# Mutating a helical minibinder against a Kribbella protein

The target is a MoaF-related domain-containing protein from Kribbella, possibly just one domain of it.

Target sequence: MKLIGHRVRVSYDSGAEYQVEYLSADKLRWSAVAGPTTGNSGIEEPTILELRDGVYWLNWLEADGTSISQVLDLNDLSLSEFSTYTTDTGDREKSFQQPAVVVLEQ

Starting binder, 94 residues: DEEEEDEGSSLRRRRQQRQLLILMSQVVRLLRRLLALEGEEDPEEAEAMLAAKKEEFDKLFPKFASGQMSFKKVKKKLKKMIEQLEEKLEEAEQ

The predicted pose of the binder on its target:
């Protein structure tokens, strides 16, 4: 299954929900469509590796110094996300989340 | 007095927002685990409690965004929720 051209909805426990579109091998677009950050959007430049058929490992950096590492499995609609981020005091912390994923019609 | 936000202030706000979202996710995850251990008899009630917590965040976040509540005050409130839930989970697992 080819990731490029897919759109997904990702739902985090905070109530934040995003629509994500995989535009090319190194470009994705996201928009926040529910929860506290509704109305925000962005474009990221992931490195994407197909680990096996329908399973992708995505890694990117965001402007605020956050790093995102995701394993997206389109066969079972699972997403595991490891991130690192900078706190208000300048310290580096980590987070692991498994948001819900739904594939959207094109 | 209007002042255009510089890039350093914008990055600080993004980092604060991210920290708050991560803490909010943790609150919900802990609450979900507690409900599964103690109160899984009515799944509709459990989902309603989780939804109510998310609605609380939808009311809290605009107060932070507008400056009505400081980042430090919102962060402290979320951390207190986490500590209370962790204590209840520890008690439930004994």
């Amino acid at each position: 299954m080819k990731l490029i051209g897919h759109r997904v909805r990702v739902s985090y426990d905070s109530g934040a929900e995003y629509q994500v579109e995989y535009l090319s091998a190194d470009k994705l677009r996201w928009s926040a469509v529910a929860g506290p950050t509704t109305g925000n959007s962005g474009i990221e430049e992931p490195t994407i590796l197909e680990l096996r058929d329908g399973v992708y490992w995505l890694n990117w950096l965001e402007a605020d110094g956050t790093s995102i590492s995701q394993v997206l499995d389109l066969n079972d609609l699972s997403l595991s996300e490891f991130s690192t981020y900078t706190t208000d005091t300048g310290d580096r912390e980590k987070s692991f989340q498994q948001p819900a994923v739904v594939v959207l019609e094109q | 007095d209007e002042e255009e936000e510089d890039e350093g202030s914008s990055l600080r706000r993004r980092r604060q927002q991210r920290q708050l979202l991560i803490l909010m996710s943790q609150v919900v995850r802990l609450l979900r685990r507690l409900l599964a251990l103690e109160g899984e008899e009515d799944p509709e009630e459990a989902e309603a409690m989780l939804a109510a917590k998310k609605e609380e965040f939808d009311k809290l976040f605009p107060k932070f965004a507008s400056g009505q509540m400081s980042f430090k005050k919102v962060k402290k409130k979320l951390k207190k929720m986490i500590e209370q839930l962790e204590e209840k989970l520890e008690e439930a697992e004994q």

The target's site combines strand residues, including Glu62, Thr66, Tyr85, Thr86 and Gln97, with loops carrying Asp13, Ser14, Pro36, Thr37, Asp64 and Asp88. The binder lays helix 1 across it, with helices 2 and 3 alongside.

The structures and binding effects here, however plausible, are computed rather than measured. Each round mutates the incumbent, the best binder so far, and mutations carry forward only when they improve on it.

## Round 1: Gln17→Thr

With Gln17→Thr applied, predicted binding is maintained. In helix 1, glutamine rests against the target's Thr37, which the shorter threonine only grazes. That contact seems dispensable, and the starting design stays the incumbent.

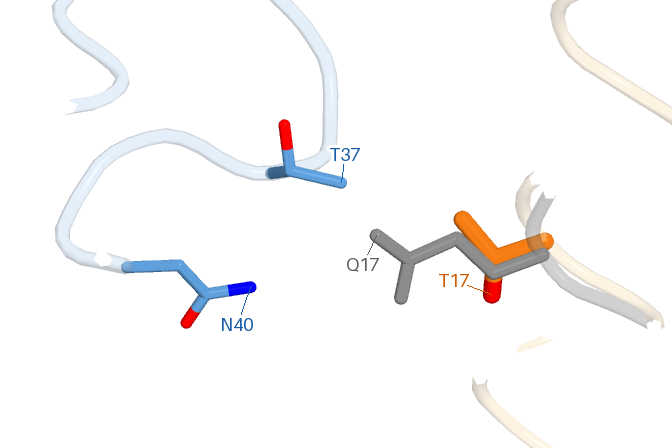
Gln17→Thr near Thr37 and Asn40, with the old side chain gray, the new one orange and target residues blue. Each close-up shows one of several predicted models, with close polar atoms joined by dashes; the text counts only contacts that most of the models share.

## Round 2: Arg15→Tyr and Asp58→Ser

As a result of Arg15→Tyr and Asp58→Ser, predicted affinity drops. Arg15, in helix 1, hydrogen-bonds to the backbone of the target's Asp64 and touches Thr86. Tyrosine lies against Thr86 and Thr87 but loses that bond. Position 58, in helix 2, hardly meets the target either way, making Arg15's loss the likelier cause.

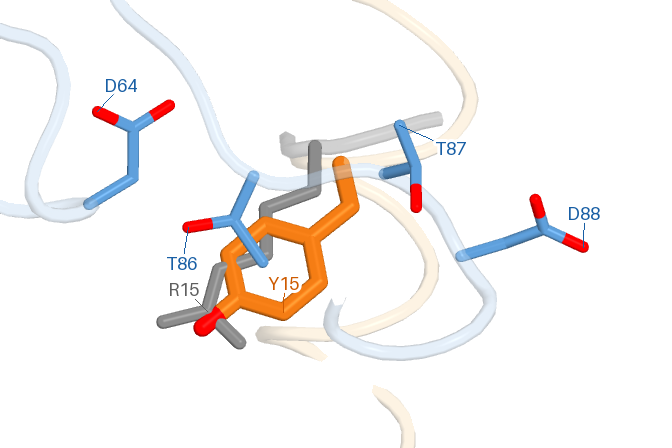
Arg15→Tyr with the target's Asp64, Thr86, Thr87 and Asp88.

## Round 3: Arg15→Lys and Arg29→Asp

Arg15→Lys and Arg29→Asp make the modelled binder much worse. Lysine keeps the charge but only brushes the target's Asp64. Further along helix 1, Arg29's salt bridge to the target's Asp13 gives way to an acid near an acid. Either change could be costly.

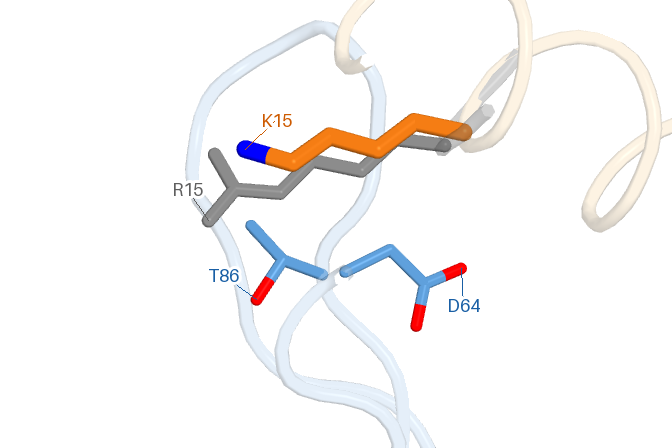
Arg15→Lys with the target's Asp64 and Thr86.

## Round 4: Pro62→Asp

With Pro62→Asp in place, predicted binding is enhanced, giving a new incumbent. Neither residue keeps contact with the target. Nearby, though, the binder's Phe57 now meets the target's Pro36 and Phe61 reaches Thr37, while some helix 1 contacts shift or fade. Proline lacks the backbone NH that helices use for hydrogen bonding, so removing it may let helix 2 settle against this loop.

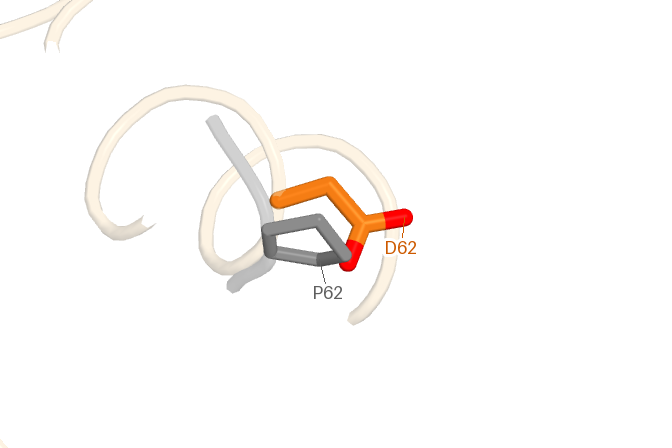
Pro62→Asp, with no target residue close enough to draw.

## Round 5: Ile22→Tyr and Phe61→Ile

Following Ile22→Tyr and Phe61→Ile, computed affinity falls. Tyrosine keeps Ile22's contacts with the target's Tyr85 and Ser95 and adds a hydrogen bond to Ser83. The smaller Ile61 still touches the target's Pro36 but loses Thr37. The lost ring, or crowding at position 22, may outweigh the new bond.

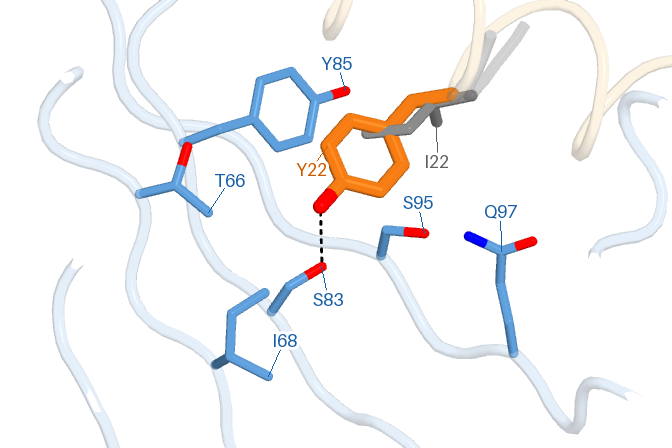
Ile22→Tyr among the target's Ser83, Tyr85, Ser95 and Gln97.

## Round 6: Ser25→Lys and Arg32→Pro

Ser25→Lys and Arg32→Pro make predicted binding far weaker. In the incumbent, Ser25 hydrogen-bonds to the target's Gln97 and Ser14 backbone, and Arg32 forms a salt bridge with Asp13. The variant cannot be placed reliably, so its contacts are unknown. Lysine may be too long for serine's spot, and proline may distort helix 1.

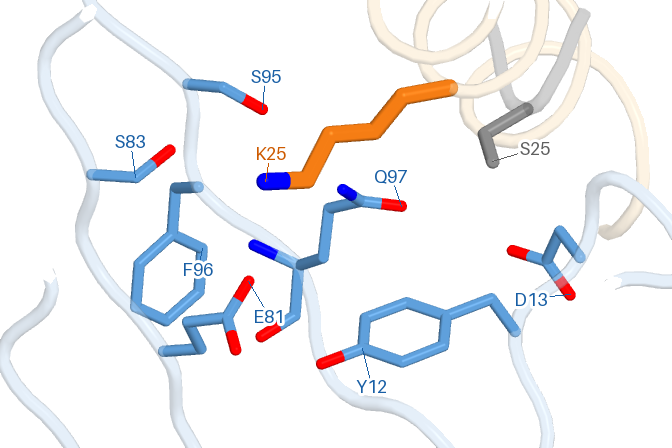
Ser25→Lys, laid onto the earlier design's pose, near the target's Tyr12, Asp13 and Gln97.

## Round 7: Arg15→Thr and Asp58→Glu

With Arg15→Thr and Asp58→Glu, binding is expected to weaken. Threonine hydrogen-bonds to the target's Asp64 but no longer reaches Thr86, and Glu58 stays clear of the target. The binder's Arg18 also loses its Asp64 salt bridge and Tyr85 contact, so the disturbance appears to spread to neighbours.

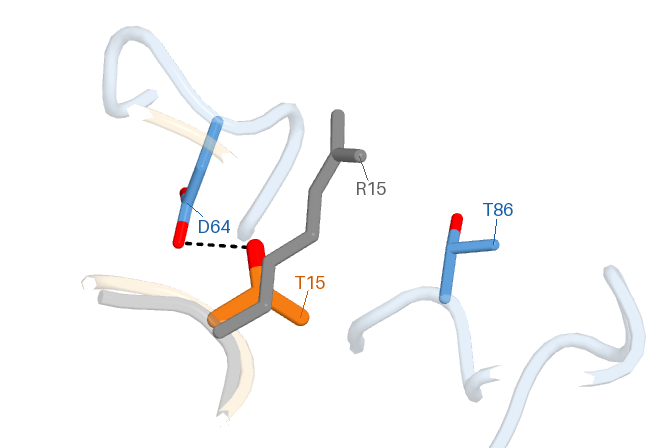
Arg15→Thr with the target's Asp64 and Thr86.

## Round 8: Gln17→Leu and Met24→Leu

As a result of Gln17→Leu and Met24→Leu, some predicted affinity is lost. Gln17 now hydrogen-bonds to the target's Asn40, which leucine cannot do, and its Thr37 contact fades too. Leu24 touches the target's Ser14 as methionine does. Since threonine was tolerated at position 17, another loss may matter more: the binder's Phe57 and Phe61 give up their round 4 gains.

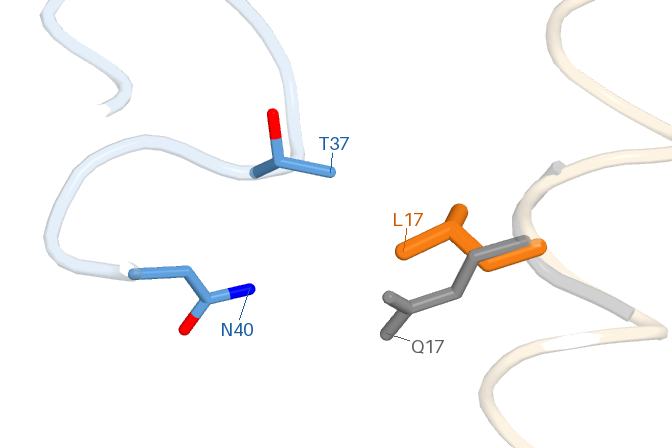
Gln17→Leu with the target's Thr37 and Asn40.

## Round 9: Gly8→Asp

Gly8→Asp leaves the binder's modelled grip about the same. This position, early in helix 1, makes no lasting target contact with either residue, so the added charge presumably has little to act on.

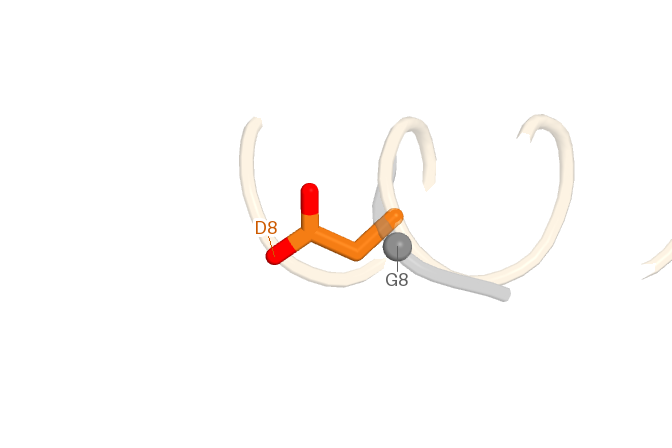
Gly8→Asp, with no target residue within drawing distance.

## Round 10: Ser25→Gln and Arg29→Ser

With Ser25→Gln and Arg29→Ser applied, predicted binding is reduced. Glutamine keeps the hydrogen bond to the target's Gln97 and presses against Asp13 and Ser14, but loses the bond to Ser14's backbone. Ser29 cannot replace arginine's salt bridge to Asp13. Extra surface contact apparently fails to repay these polar losses.

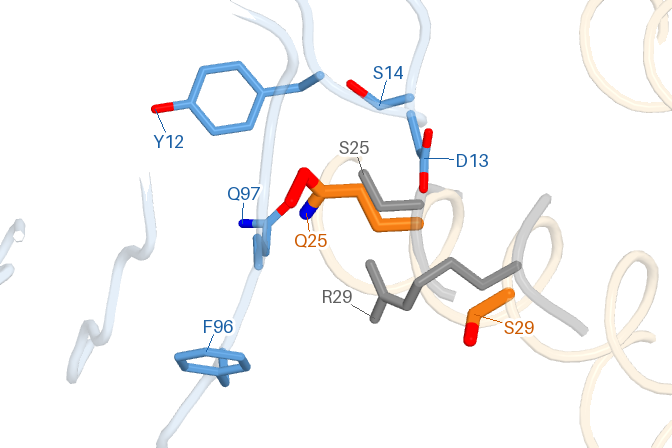
Ser25→Gln and Arg29→Ser near the target's Asp13, Ser14 and Gln97.

## Round 11: Leu11→Ile and Lys54→Arg

Through Leu11→Ile and Lys54→Arg, predicted affinity is gained, and this variant becomes the incumbent. In helix 1, isoleucine keeps leucine's contact with the target's Asp64 but drops Ala63. In helix 2, Lys54 only skims the target's Asp13, whereas arginine hydrogen-bonds to its backbone and lies against Ser14. Arginine's longer reach is a plausible explanation, though neither mutation is tested alone.

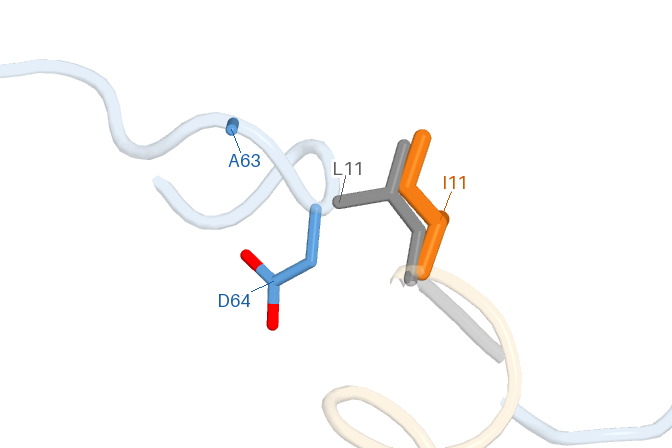
Leu11→Ile with the target's Ala63 and Asp64.

## Round 12: Ile11→Asp and Arg15→Tyr

Ile11→Asp and Arg15→Tyr make the binder far worse in the prediction. Tyr15 looks well connected, touching the target's Asp64, Tyr85, Thr86 and Thr87 and hydrogen-bonding to the backbone of Thr86 and Asp88. But the binder's Arg18 loses its hold on Asp64, Thr66 and Tyr85. The pair also removes a positive charge and adds a negative one beside the target's Asp64, probably a poor trade.

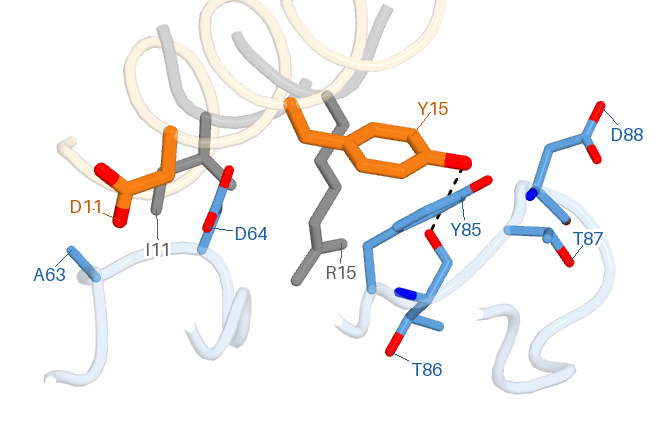
Ile11→Asp and Arg15→Tyr near the target's Asp64, Tyr85, Thr86 and Asp88.

## Round 13: Arg18→Asn

With Arg18→Asn, computed binding is weakened. From helix 1, arginine forms salt bridges with the target's Glu62 and Asp64, hydrogen-bonds to Thr66 and leans on Tyr85. Short, neutral asparagine manages only a hydrogen bond to Asp64. This lone mutation gives direct support for a long, positive side chain here.

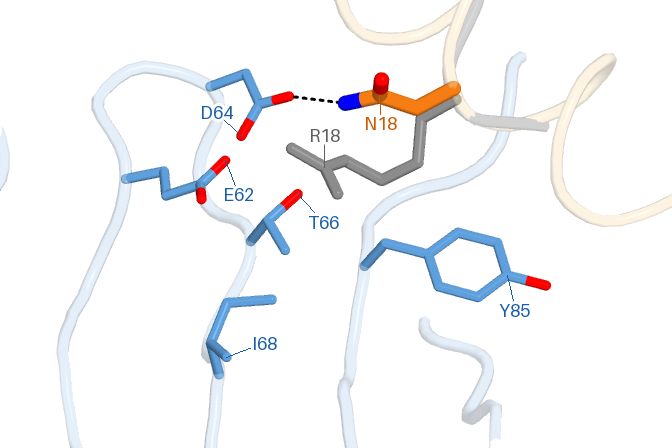
Arg18→Asn with the target's Glu62, Asp64, Thr66 and Tyr85.

## Round 14: Glu45→Val and Gln94→Asn

After Glu45→Val and Gln94→Asn, predicted affinity is neither gained nor lost. Position 45 in helix 2 and position 94 at the binder's tail stay off the interface, which likely explains the indifference.

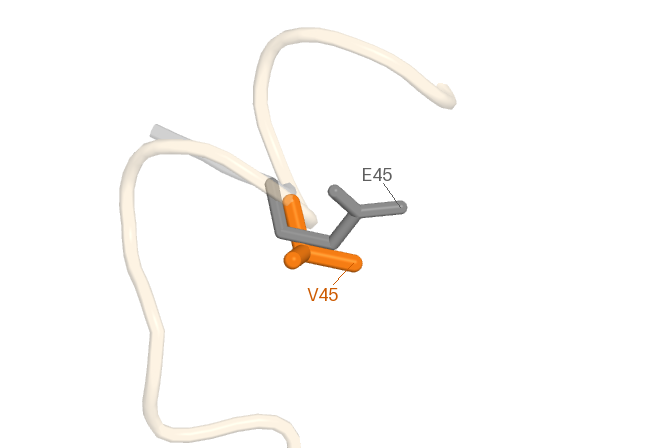
Glu45→Val, with no target residue near enough to show.

## Round 15: Arg32→Lys and Asp58→Asn

Arg32→Lys and Asp58→Asn leave the binder's expected strength essentially unchanged. Lysine preserves the salt bridge to the target's Asp13, and position 58 still just brushes Pro36. Positive charge seems sufficient at position 32.

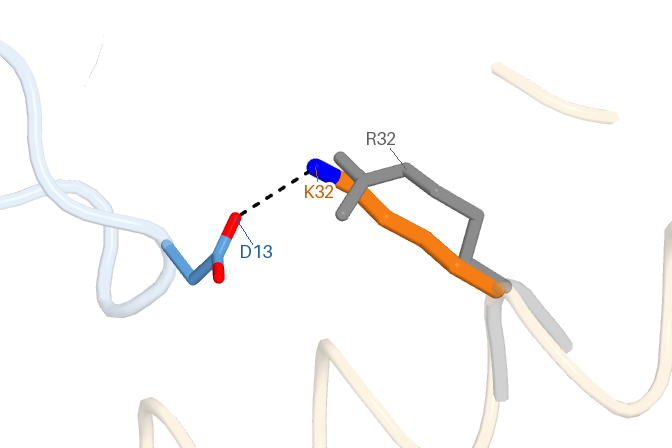
Arg32→Lys with the target's Asp13.

## Round 16: Glu90→Ala

With Glu90→Ala applied, modelled binding holds steady. Neither side chain engages the target from this spot late in helix 3, so the charge appears expendable.

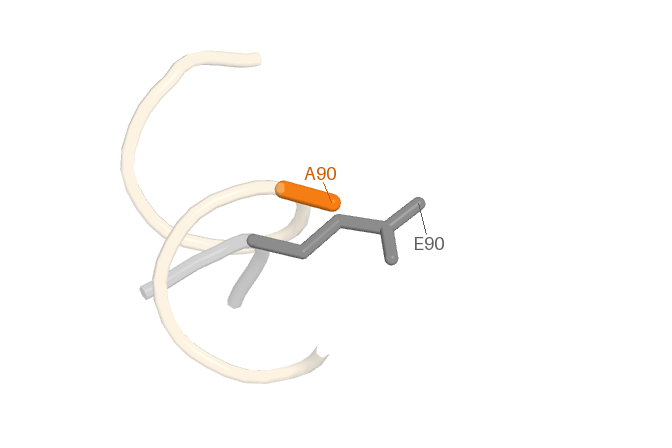
Glu90→Ala, with no target residue in drawing range.

## Round 17: Arg15→His and Asp58→Glu

As a result of Arg15→His and Asp58→Glu, predicted affinity declines. Histidine retains arginine's contacts with the target's Asp64 and Thr86, backbone hydrogen bond included, and Glu58 only grazes Gly35 and Pro36. The binder's Phe61 slips off Thr37, but contacts explain little otherwise. Histidine's mostly neutral ring may suit this acidic patch less well.

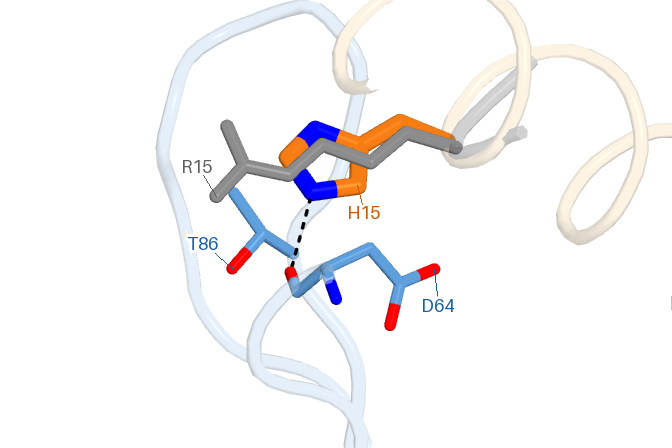
Arg15→His with the target's Asp64 and Thr86.

## What this target wants

The best design comes from round 11 and carries Leu11→Ile, Lys54→Arg and Pro62→Asp. It is predicted to bind better than the start, with a confidently modelled interface.

Final binder: DEEEEDEGSSIRRRRQQRQLLILMSQVVRLLRRLLALEGEEDPEEAEAMLAAKREEFDKLFDKFASGQMSFKKVKKKLKKMIEQLEEKLEEAEQ

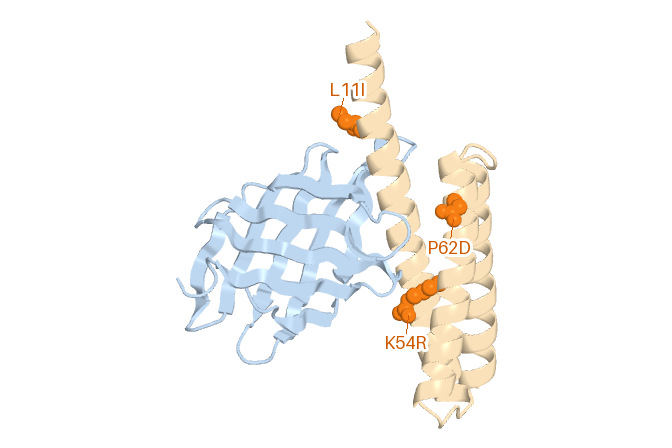
The final complex, with the target pale blue, the binder pale orange and the side chains changed from the start as orange spheres.

The predictions favor positive side chains facing the target's acids. The binder's Arg18, spanning Glu62 and Asp64, has the clearest support. Arg15 also looks worth keeping: every variant replacing it fares worse, though always with a second mutation. Around the target's Asp13, the models favor Arg29, arginine or lysine at 32, and Arg54 reaching the backbone.

Between these charged patches, they favor a small hydrogen-bonding residue at binder position 25 and retaining Ile22 against the target's Tyr85. On helix 2, they favor Phe57 and Phe61 against the target's Pro36–Thr37 loop, with aspartate rather than proline at 62. Binder positions 8, 45, 90 and 94 tolerate the changes tried.

The predictions argue against acids facing the target's Asp13 or Asp64, prolines within the contacting helices, and bulky replacements that add contacts at the expense of existing salt bridges and hydrogen bonds.